# Antibody edits at the surface of a bacterial cupin barrel

The target was a bacterial Cupin 2 conserved barrel domain protein. The site addressed by the binder, an antibody Fv, comprised several β-strand residues and the loops around them, and mixed charged side chains with nonpolar ones.

Target sequence: MEIPVGNLLRIASDTTDREHIHSLLVNDALRIEQIVSYGHPSPAGFWYDQPDPEWVMLVQGSATLAFDGEGAVNLKAGDYLLIPAHRRHRVESVSADALWLAVHFRQPKVTF

Starting Fv: VH: EVQLVQSGAEVKKPGESLKISCKGSGYIYPRSRNHWVRQAPGQRLEWMGSINLYYGNTAYNQKFKDRFVFSLDTSVSTAYLQISSLKAEDTAVYYCARDHDRYFPYWGQGTTVTVSS VL: DIQMTQSPSSVSASVGDRVTITCSASQGFYGLFNWYQQKPGKAPKLLIYHASRLHSGVPSRFSGSGSGTDFTLTISSLQPEDFATYYCQYVIDETATFGGGTKLEIK

In silico complex, binder last:
Amino acid sequence: MEIPVGNLLRIASDTTDREHIHSLLVNDALRIEQIVSYGHPSPAGFWYDQPDPEWVMLVQGSATLAFDGEGAVNLKAGDYLLIPAHRRHRVESVSADALWLAVHFRQPKVTF
Amino acid sequence: EVQLVQSGAEVKKPGESLKISCKGSGYIYPRSRNHWVRQAPGQRLEWMGSINLYYGNTAYNQKFKDRFVFSLDTSVSTAYLQISSLKAEDTAVYYCARDHDRYFPYWGQGTTVTVSS
Amino acid sequence: DIQMTQSPSSVSASVGDRVTITCSASQGFYGLFNWYQQKPGKAPKLLIYHASRLHSGVPSRFSGSGSGTDFTLTISSLQPEDFATYYCQYVIDETATFGGGTKLEIK
């Protein structure tokens, strides 16, 4: 059985009227996604509030992430950050060519 | 809590059309979709397809591409399933569901459709 | 094109029993796995999402496990209200697939 090889820079969809999110890997511990923005920021007034932490890298393009109750972070290609669980955030602006790699991961339960 | 309310039961003849509504609260999560799920009498759940609640793009199970149309009216927070050229095998309960990050915590009560001569 | 194999198709059990229901997907590592309970005449109700997370309000006797292509729902001590049909579901990107269902009946 051949090991399948993907390419994060390969964009399968040419529909530019929406963002596209494609699963690259999912298991019990994590999920890895390609996000193709096509310039679409978060809807007005919308904030993400996620149960799992998200390590995210802007692979291509530029973007601004806003964090509720804090300032904004400007991102250029190659920048990455960890968004903690339940840290409210939104994409305030994003370039038409923006491409992201996102990793959502579950933290192990600690029982004493 | 999101509550989905579907339109009432339908009795139709073969060849007719119908449109089922699914009204919910106006929560906007750009990755949430409204899903349609069919269950014929005594049968399993069958995913028909979905429509994104913000972008309006659709995804159809191949089986349901031809006579089934999903649409959305955001001004009244309502998703629609239109079925044309009804057949006896379309007799089923049709559920709407709304996902949150690819699981379905919210379901409508179901709309019973009976297609008979 | 995802195929789901859910087994068993039915199971008879007594109150207090431990019951295990399994699902296998024809492809893995690209989608998320969920479990639902359905009672006659009612809409399905979410039990477990993303393989192992318990939905709010669901009793702790329900648990989910698995990875890749093979997933399990376990009821550790069956209660009278648990007699129902159970469905697994695999969701990848914008599409979903339900398993064939498992009817859990009182012995």

The prefixes H: and L: mark the binder's heavy and light chains, each numbered sequentially, and residues without a prefix belong to the target. Each step applied an edit to the parent sequence, meaning the best design up to that point. All structures and binding outcomes described here were computational estimates, and none was measured.

## Heavy-chain loops near Arg31 and Pro43

Step 1, H:D101Q in CDR-H3, left predicted binding about the same. H:Asp101 had formed a salt bridge with the target's Arg31, whereas the neutral glutamine only grazed Arg31, Gln50 and Pro51. The salt bridge therefore appeared to contribute little overall, as can happen when the cost of desolvating two charges offsets their attraction. The parent sequence was retained.

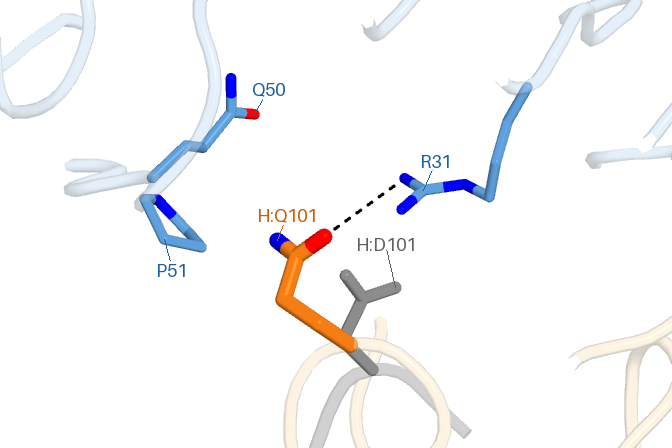
H:D101Q beside Arg31, Gln50 and Pro51, with the old side chain in gray, the new one in orange and target residues in blue. Dashes in these pictures mark polar contacts in a single prediction; a bond that most other predictions lack is treated as absent in the text.

In step 2, H:P30S in CDR-H1 gave a far poorer predicted binder. The proline had rested against Pro43 and Phe46, and with serine the model could no longer place the antibody reliably. Proline both restricts a loop's backbone and offers a nonpolar ring to its neighbours, and a small polar residue probably supplied neither benefit. The edit was dropped.

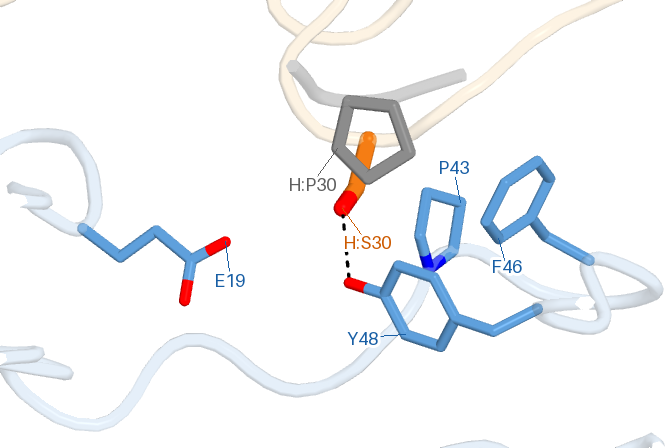
H:P30S with target residues Glu19, Pro43, Phe46 and Tyr48.

## Light-chain loops along the strand from Ile21 to Asn27

Step 3 introduced L:A51Q in CDR-L2, and the design was more likely to bind, by the model. Alanine had scarcely reached Asp28, in the loop just beyond the strand, while glutamine lay against it. A longer side chain with a neutral amide plausibly filled space beside the carboxylate without repelling it. The edit became part of the parent sequence.

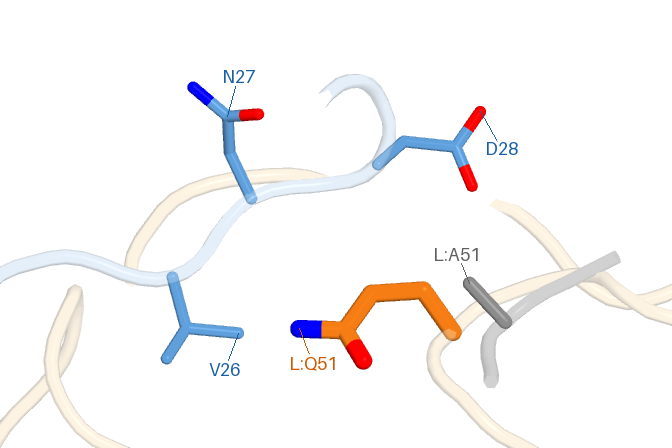
L:A51Q next to the target's Val26, Asn27 and Asp28.

Step 4, L:D93M in CDR-L3, produced a poorer predicted binder and was not kept. The aspartate had made a hydrogen bond to the backbone of Ser23, which methionine exchanged for packing against His22. Elsewhere, H:Arg102 lost its own hydrogen bond to Ser23, H:Arg31 switched its salt bridge from Glu33 to Glu19, and L:His50 gained a hydrogen bond to the target's Arg31. The new contacts apparently did not compensate for the loss of polar anchoring at Ser23.

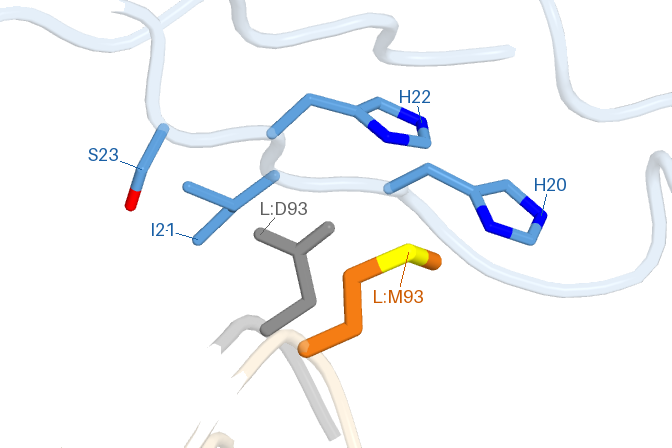
L:D93M alongside target residues His20, Ile21, His22 and Ser23.

## CDR-H1 and CDR-H2 between Arg18 and Tyr48

With H:N57R in CDR-H2, step 5 made the design far less likely to bind, by the model. The asparagine had lain against Arg18, and the variant yielded no dependable arrangement of the complex. A long, positively charged side chain may have both crowded and repelled the target's arginine. The parent sequence stood.

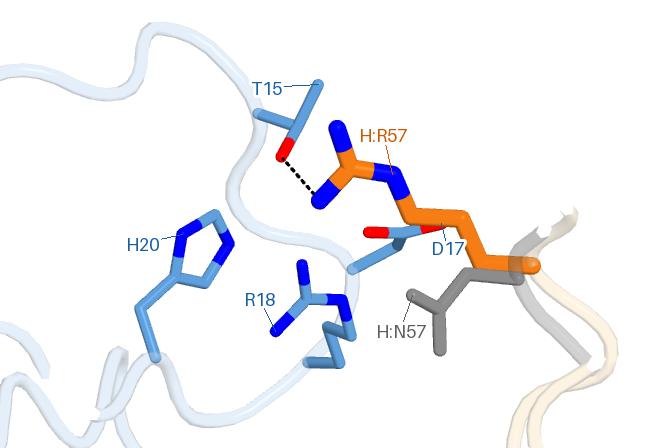
H:N57R near Thr15, Asp17, Arg18 and His20 of the target.

Step 6 reversed a charge in CDR-H1 with H:R31E, and the result was a poorer predicted binder. H:Arg31 had packed against Ile21 and paired with Glu33, whereas glutamate leaned on Tyr48 and hydrogen-bonded to it. H:Tyr29 gained a hydrogen bond to the Asp49 backbone, H:Pro30 reached Tyr48 and L:Ser52 bonded to Arg106, while H:Tyr55 lost contact with Glu19. These gains were probably outweighed by replacing a positive charge with a negative one near the acidic Glu19 and Glu33. The edit was discarded.

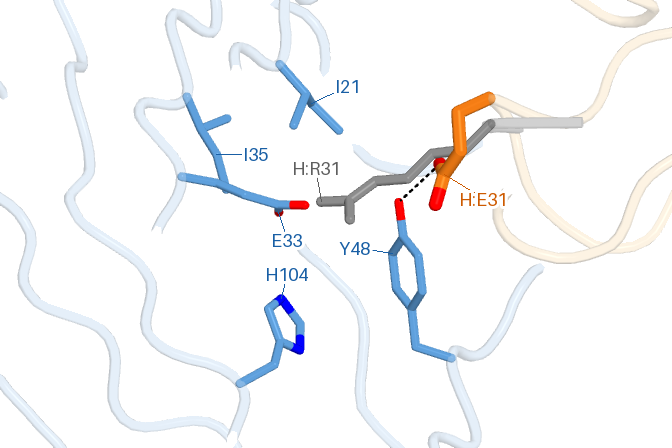
H:R31E among target residues Ile21, Glu33, Ile35, Tyr48 and His104.

At the same position, H:R31F in step 7 gave a much poorer predicted binder. In place of arginine's contacts with Ile21 and Glu33, there was no trustworthy binding mode to inspect. Phenylalanine might have suited the nonpolar neighbours, but its rigid ring could not pair with a carboxylate. Both substitutions suggested that this site favored a flexible side chain ending in a positive charge, and arginine stayed.

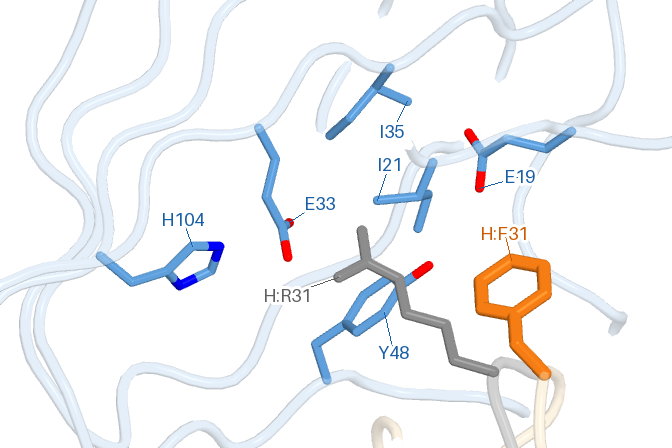
H:R31F with the target's Glu19, Ile21, Glu33, Ile35, Tyr48 and His104.

After H:Y54H in CDR-H2, the step 8 design was less likely to bind, by the model, and was set aside. Histidine sat against Pro43 just as tyrosine had. In the light chain, L:His50 gained a hydrogen bond to the target's Arg31 and L:Gln51 lost its packing with Asp28. The smaller, more polar ring may have covered the proline less well, but the local contacts did not clearly explain the result.

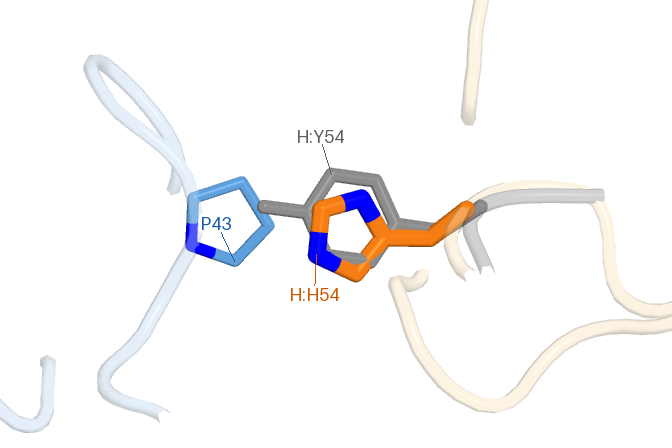
H:Y54H beside the target's Pro43.

Step 9, H:P30A, yielded a far poorer predicted binder and was not carried forward. Proline had contacted Pro43 and Phe46, whereas the alanine variant could not be positioned with any certainty. Because nonpolar alanine fared like serine, the likely cause in both cases was loss of the proline ring, with its packing surface and backbone restraint.

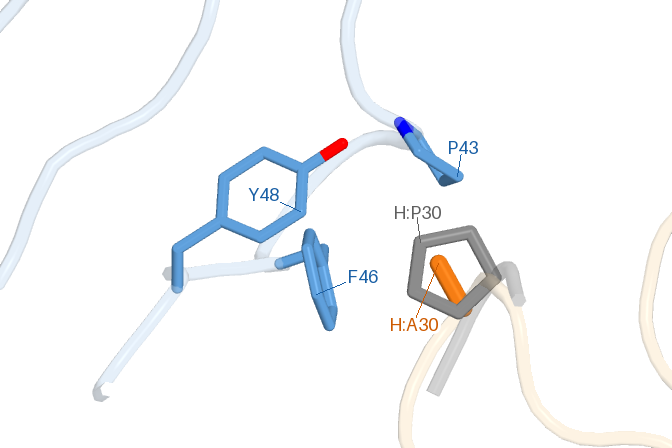
H:P30A with target residues Pro43, Phe46 and Tyr48.

In step 10, the neighbouring edit H:Y29D gave a better predicted binder. Tyrosine had lain against both Phe46 and Tyr48, and aspartate kept only the Phe46 contact. H:Arg31 now packed against Tyr48 and hydrogen-bonded to it, and its salt bridge moved from Glu33 to Glu19. Removing the bulky ring may have let this arginine settle more favorably beside Tyr48, so that the benefit arose through a neighbour. The edit joined L:A51Q in the parent sequence.

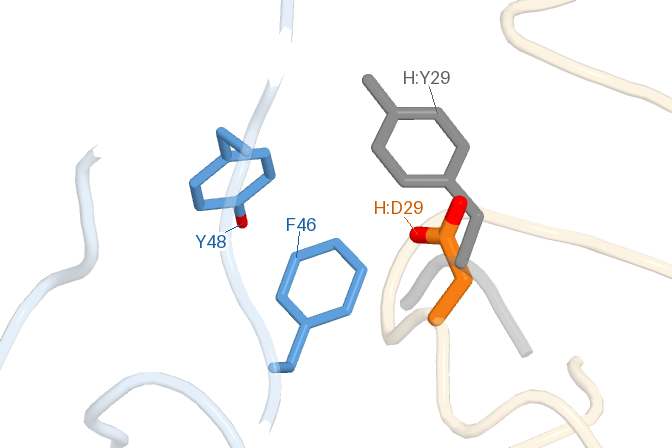
H:Y29D next to Phe46 and Tyr48 of the target.

Step 11 placed H:Y55D in CDR-H2, leaving the design much less likely to bind, by the model. The tyrosine had spanned Arg18, Glu19 and His40, and with aspartate no reliable complex emerged. A short carboxylate presumably could not cover the same surface, and repulsion from Glu19 may have countered any attraction to Arg18. Tyrosine was retained.

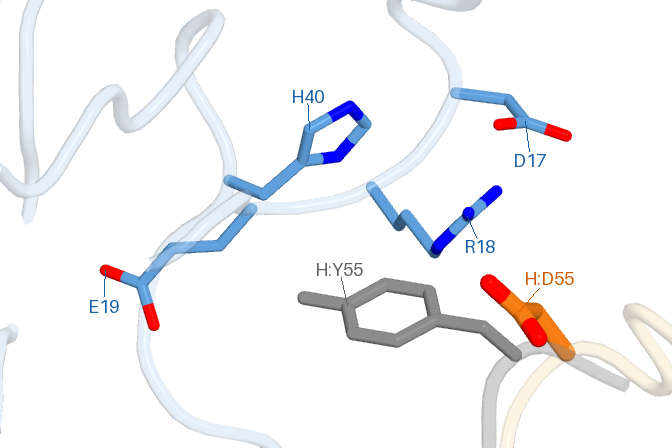
H:Y55D among target residues Asp17, Arg18, Glu19 and His40.

## CDR-L3 and CDR-L1 around Ser23 and Val26

L:D93T, in step 12, made a poorer predicted binder and was dropped. Threonine did not reproduce the aspartate's hydrogen bond to the Ser23 backbone and only brushed Ile21. Methionine had lost the same bond, which suggested that the reach and geometry of the carboxylate mattered and that polarity alone was insufficient.

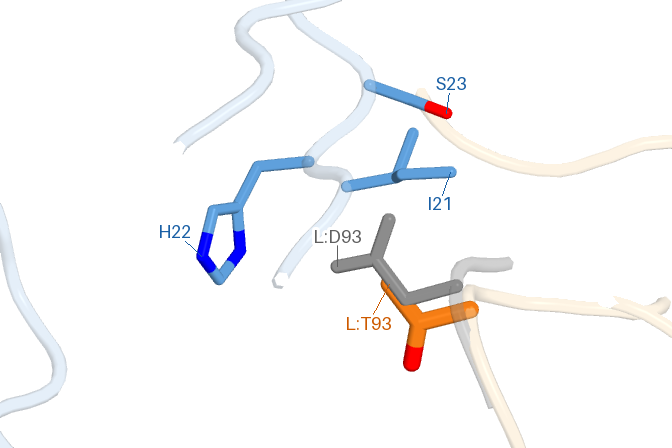
L:D93T alongside the target's Ile21, His22 and Ser23.

Step 13 introduced L:L32F in CDR-L1, and the model rated the design more likely to bind. Phenylalanine contacted the same target residues as leucine, Val26 and Arg31, while L:Gln51 gained packing against Asn27. A broad aromatic face can cover a valine and interact favorably with an arginine's positive charge, so a closer fit to the same partners was a plausible explanation. The edit entered the parent sequence.

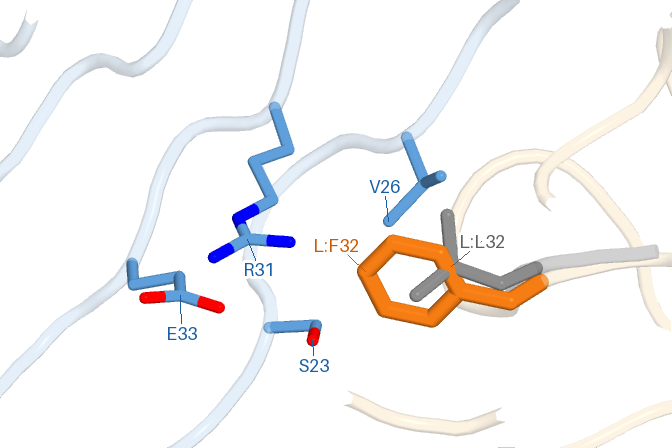
L:L32F with target residues Ser23, Val26, Arg31 and Glu33.

In step 14, L:F29Y in the same loop left the design about as likely to bind, by the model. The hydrogen bond between this residue's backbone and that of Val26 persisted, and tyrosine added contact with Leu25. A bond between main chains does not involve the ring, which may explain why either aromatic residue served. The parent sequence kept phenylalanine.

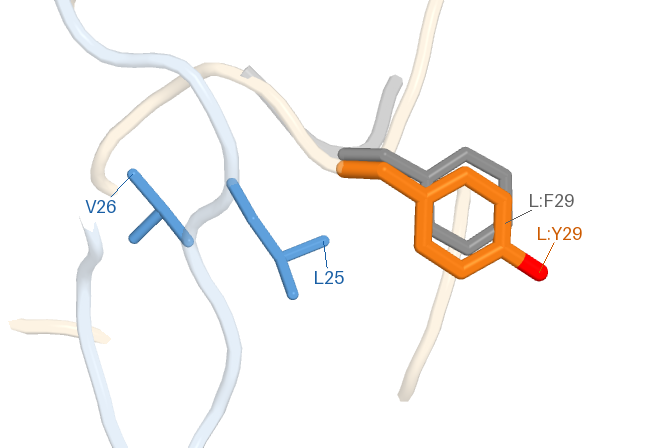
L:F29Y beside Leu25 and Val26 of the target.

## CDR-H1 beside Phe46

Step 15, H:D29M, gave a comparable predicted binder and was not adopted. Aspartate had rested against Phe46, whereas methionine made only glancing contact. Neither the negative charge nor that packing seemed essential, supporting the inference that step 10 had helped mainly by removing the tyrosine.

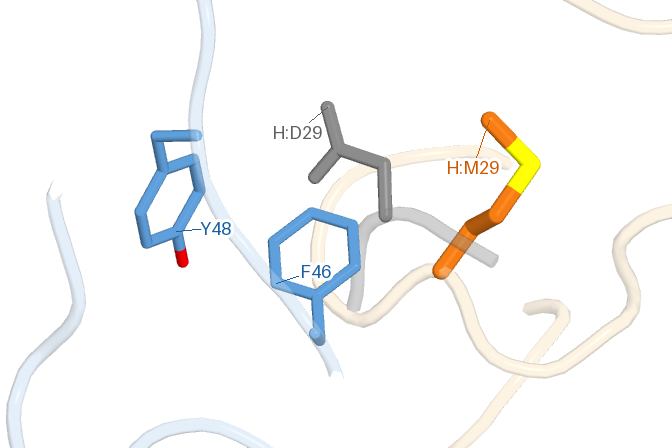
H:D29M near target residues Phe46 and Tyr48.

## The interface as a whole

The best design was H:Y29D+L:L32F+L:A51Q. It was a far better predicted binder than the starting Fv, and its interface was modelled with confidence.

Final Fv: VH: EVQLVQSGAEVKKPGESLKISCKGSGYIDPRSRNHWVRQAPGQRLEWMGSINLYYGNTAYNQKFKDRFVFSLDTSVSTAYLQISSLKAEDTAVYYCARDHDRYFPYWGQGTTVTVSS VL: DIQMTQSPSSVSASVGDRVTITCSASQGFYGFFNWYQQKPGKAPKLLIYHQSRLHSGVPSRFSGSGSGTDFTLTISSLQPEDFATYYCQYVIDETATFGGGTKLEIK

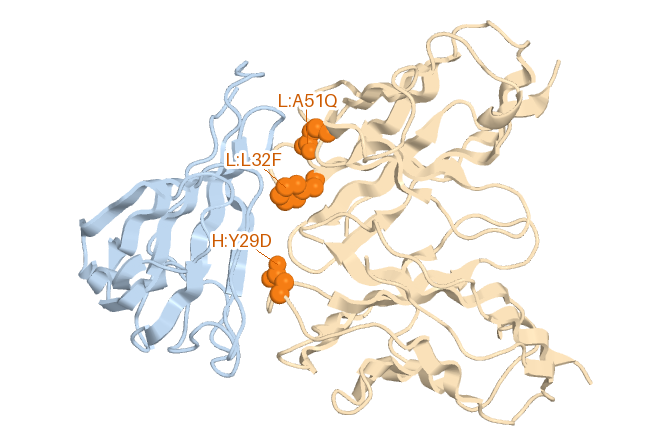
The whole final complex, with the target in pale blue, the binder in pale orange and the side chains that differ from the start as orange spheres.

In the heavy chain, the predictions favored the rigid ring of H:Pro30 against Pro43 and Phe46, the long cationic H:Arg31 among Glu19, Ile21 and Tyr48, and the aromatic surfaces of H:Tyr54 on Pro43 and H:Tyr55 across Arg18, Glu19 and His40. Compact, neutral H:Asn57 was preferred to arginine beside Arg18. Aspartate or methionine suited the place of H:Tyr29, and the charge of H:Asp101 appeared dispensable.

In the light chain, they favored L:Asp93 as a hydrogen-bond partner for the Ser23 backbone, aromatic L:Phe32 over Val26 and Arg31, and L:Gln51 reaching Asn27 and Asp28. Either L:Phe29 or L:Tyr29 supported backbone pairing with Val26. The changes to avoid, by the model, were replacing the CDR-H1 proline or H:Arg31, shrinking the CDR-H2 tyrosines, placing like charges beside Arg18 or the target's glutamates, and giving up the hydrogen bond from L:Asp93 to Ser23.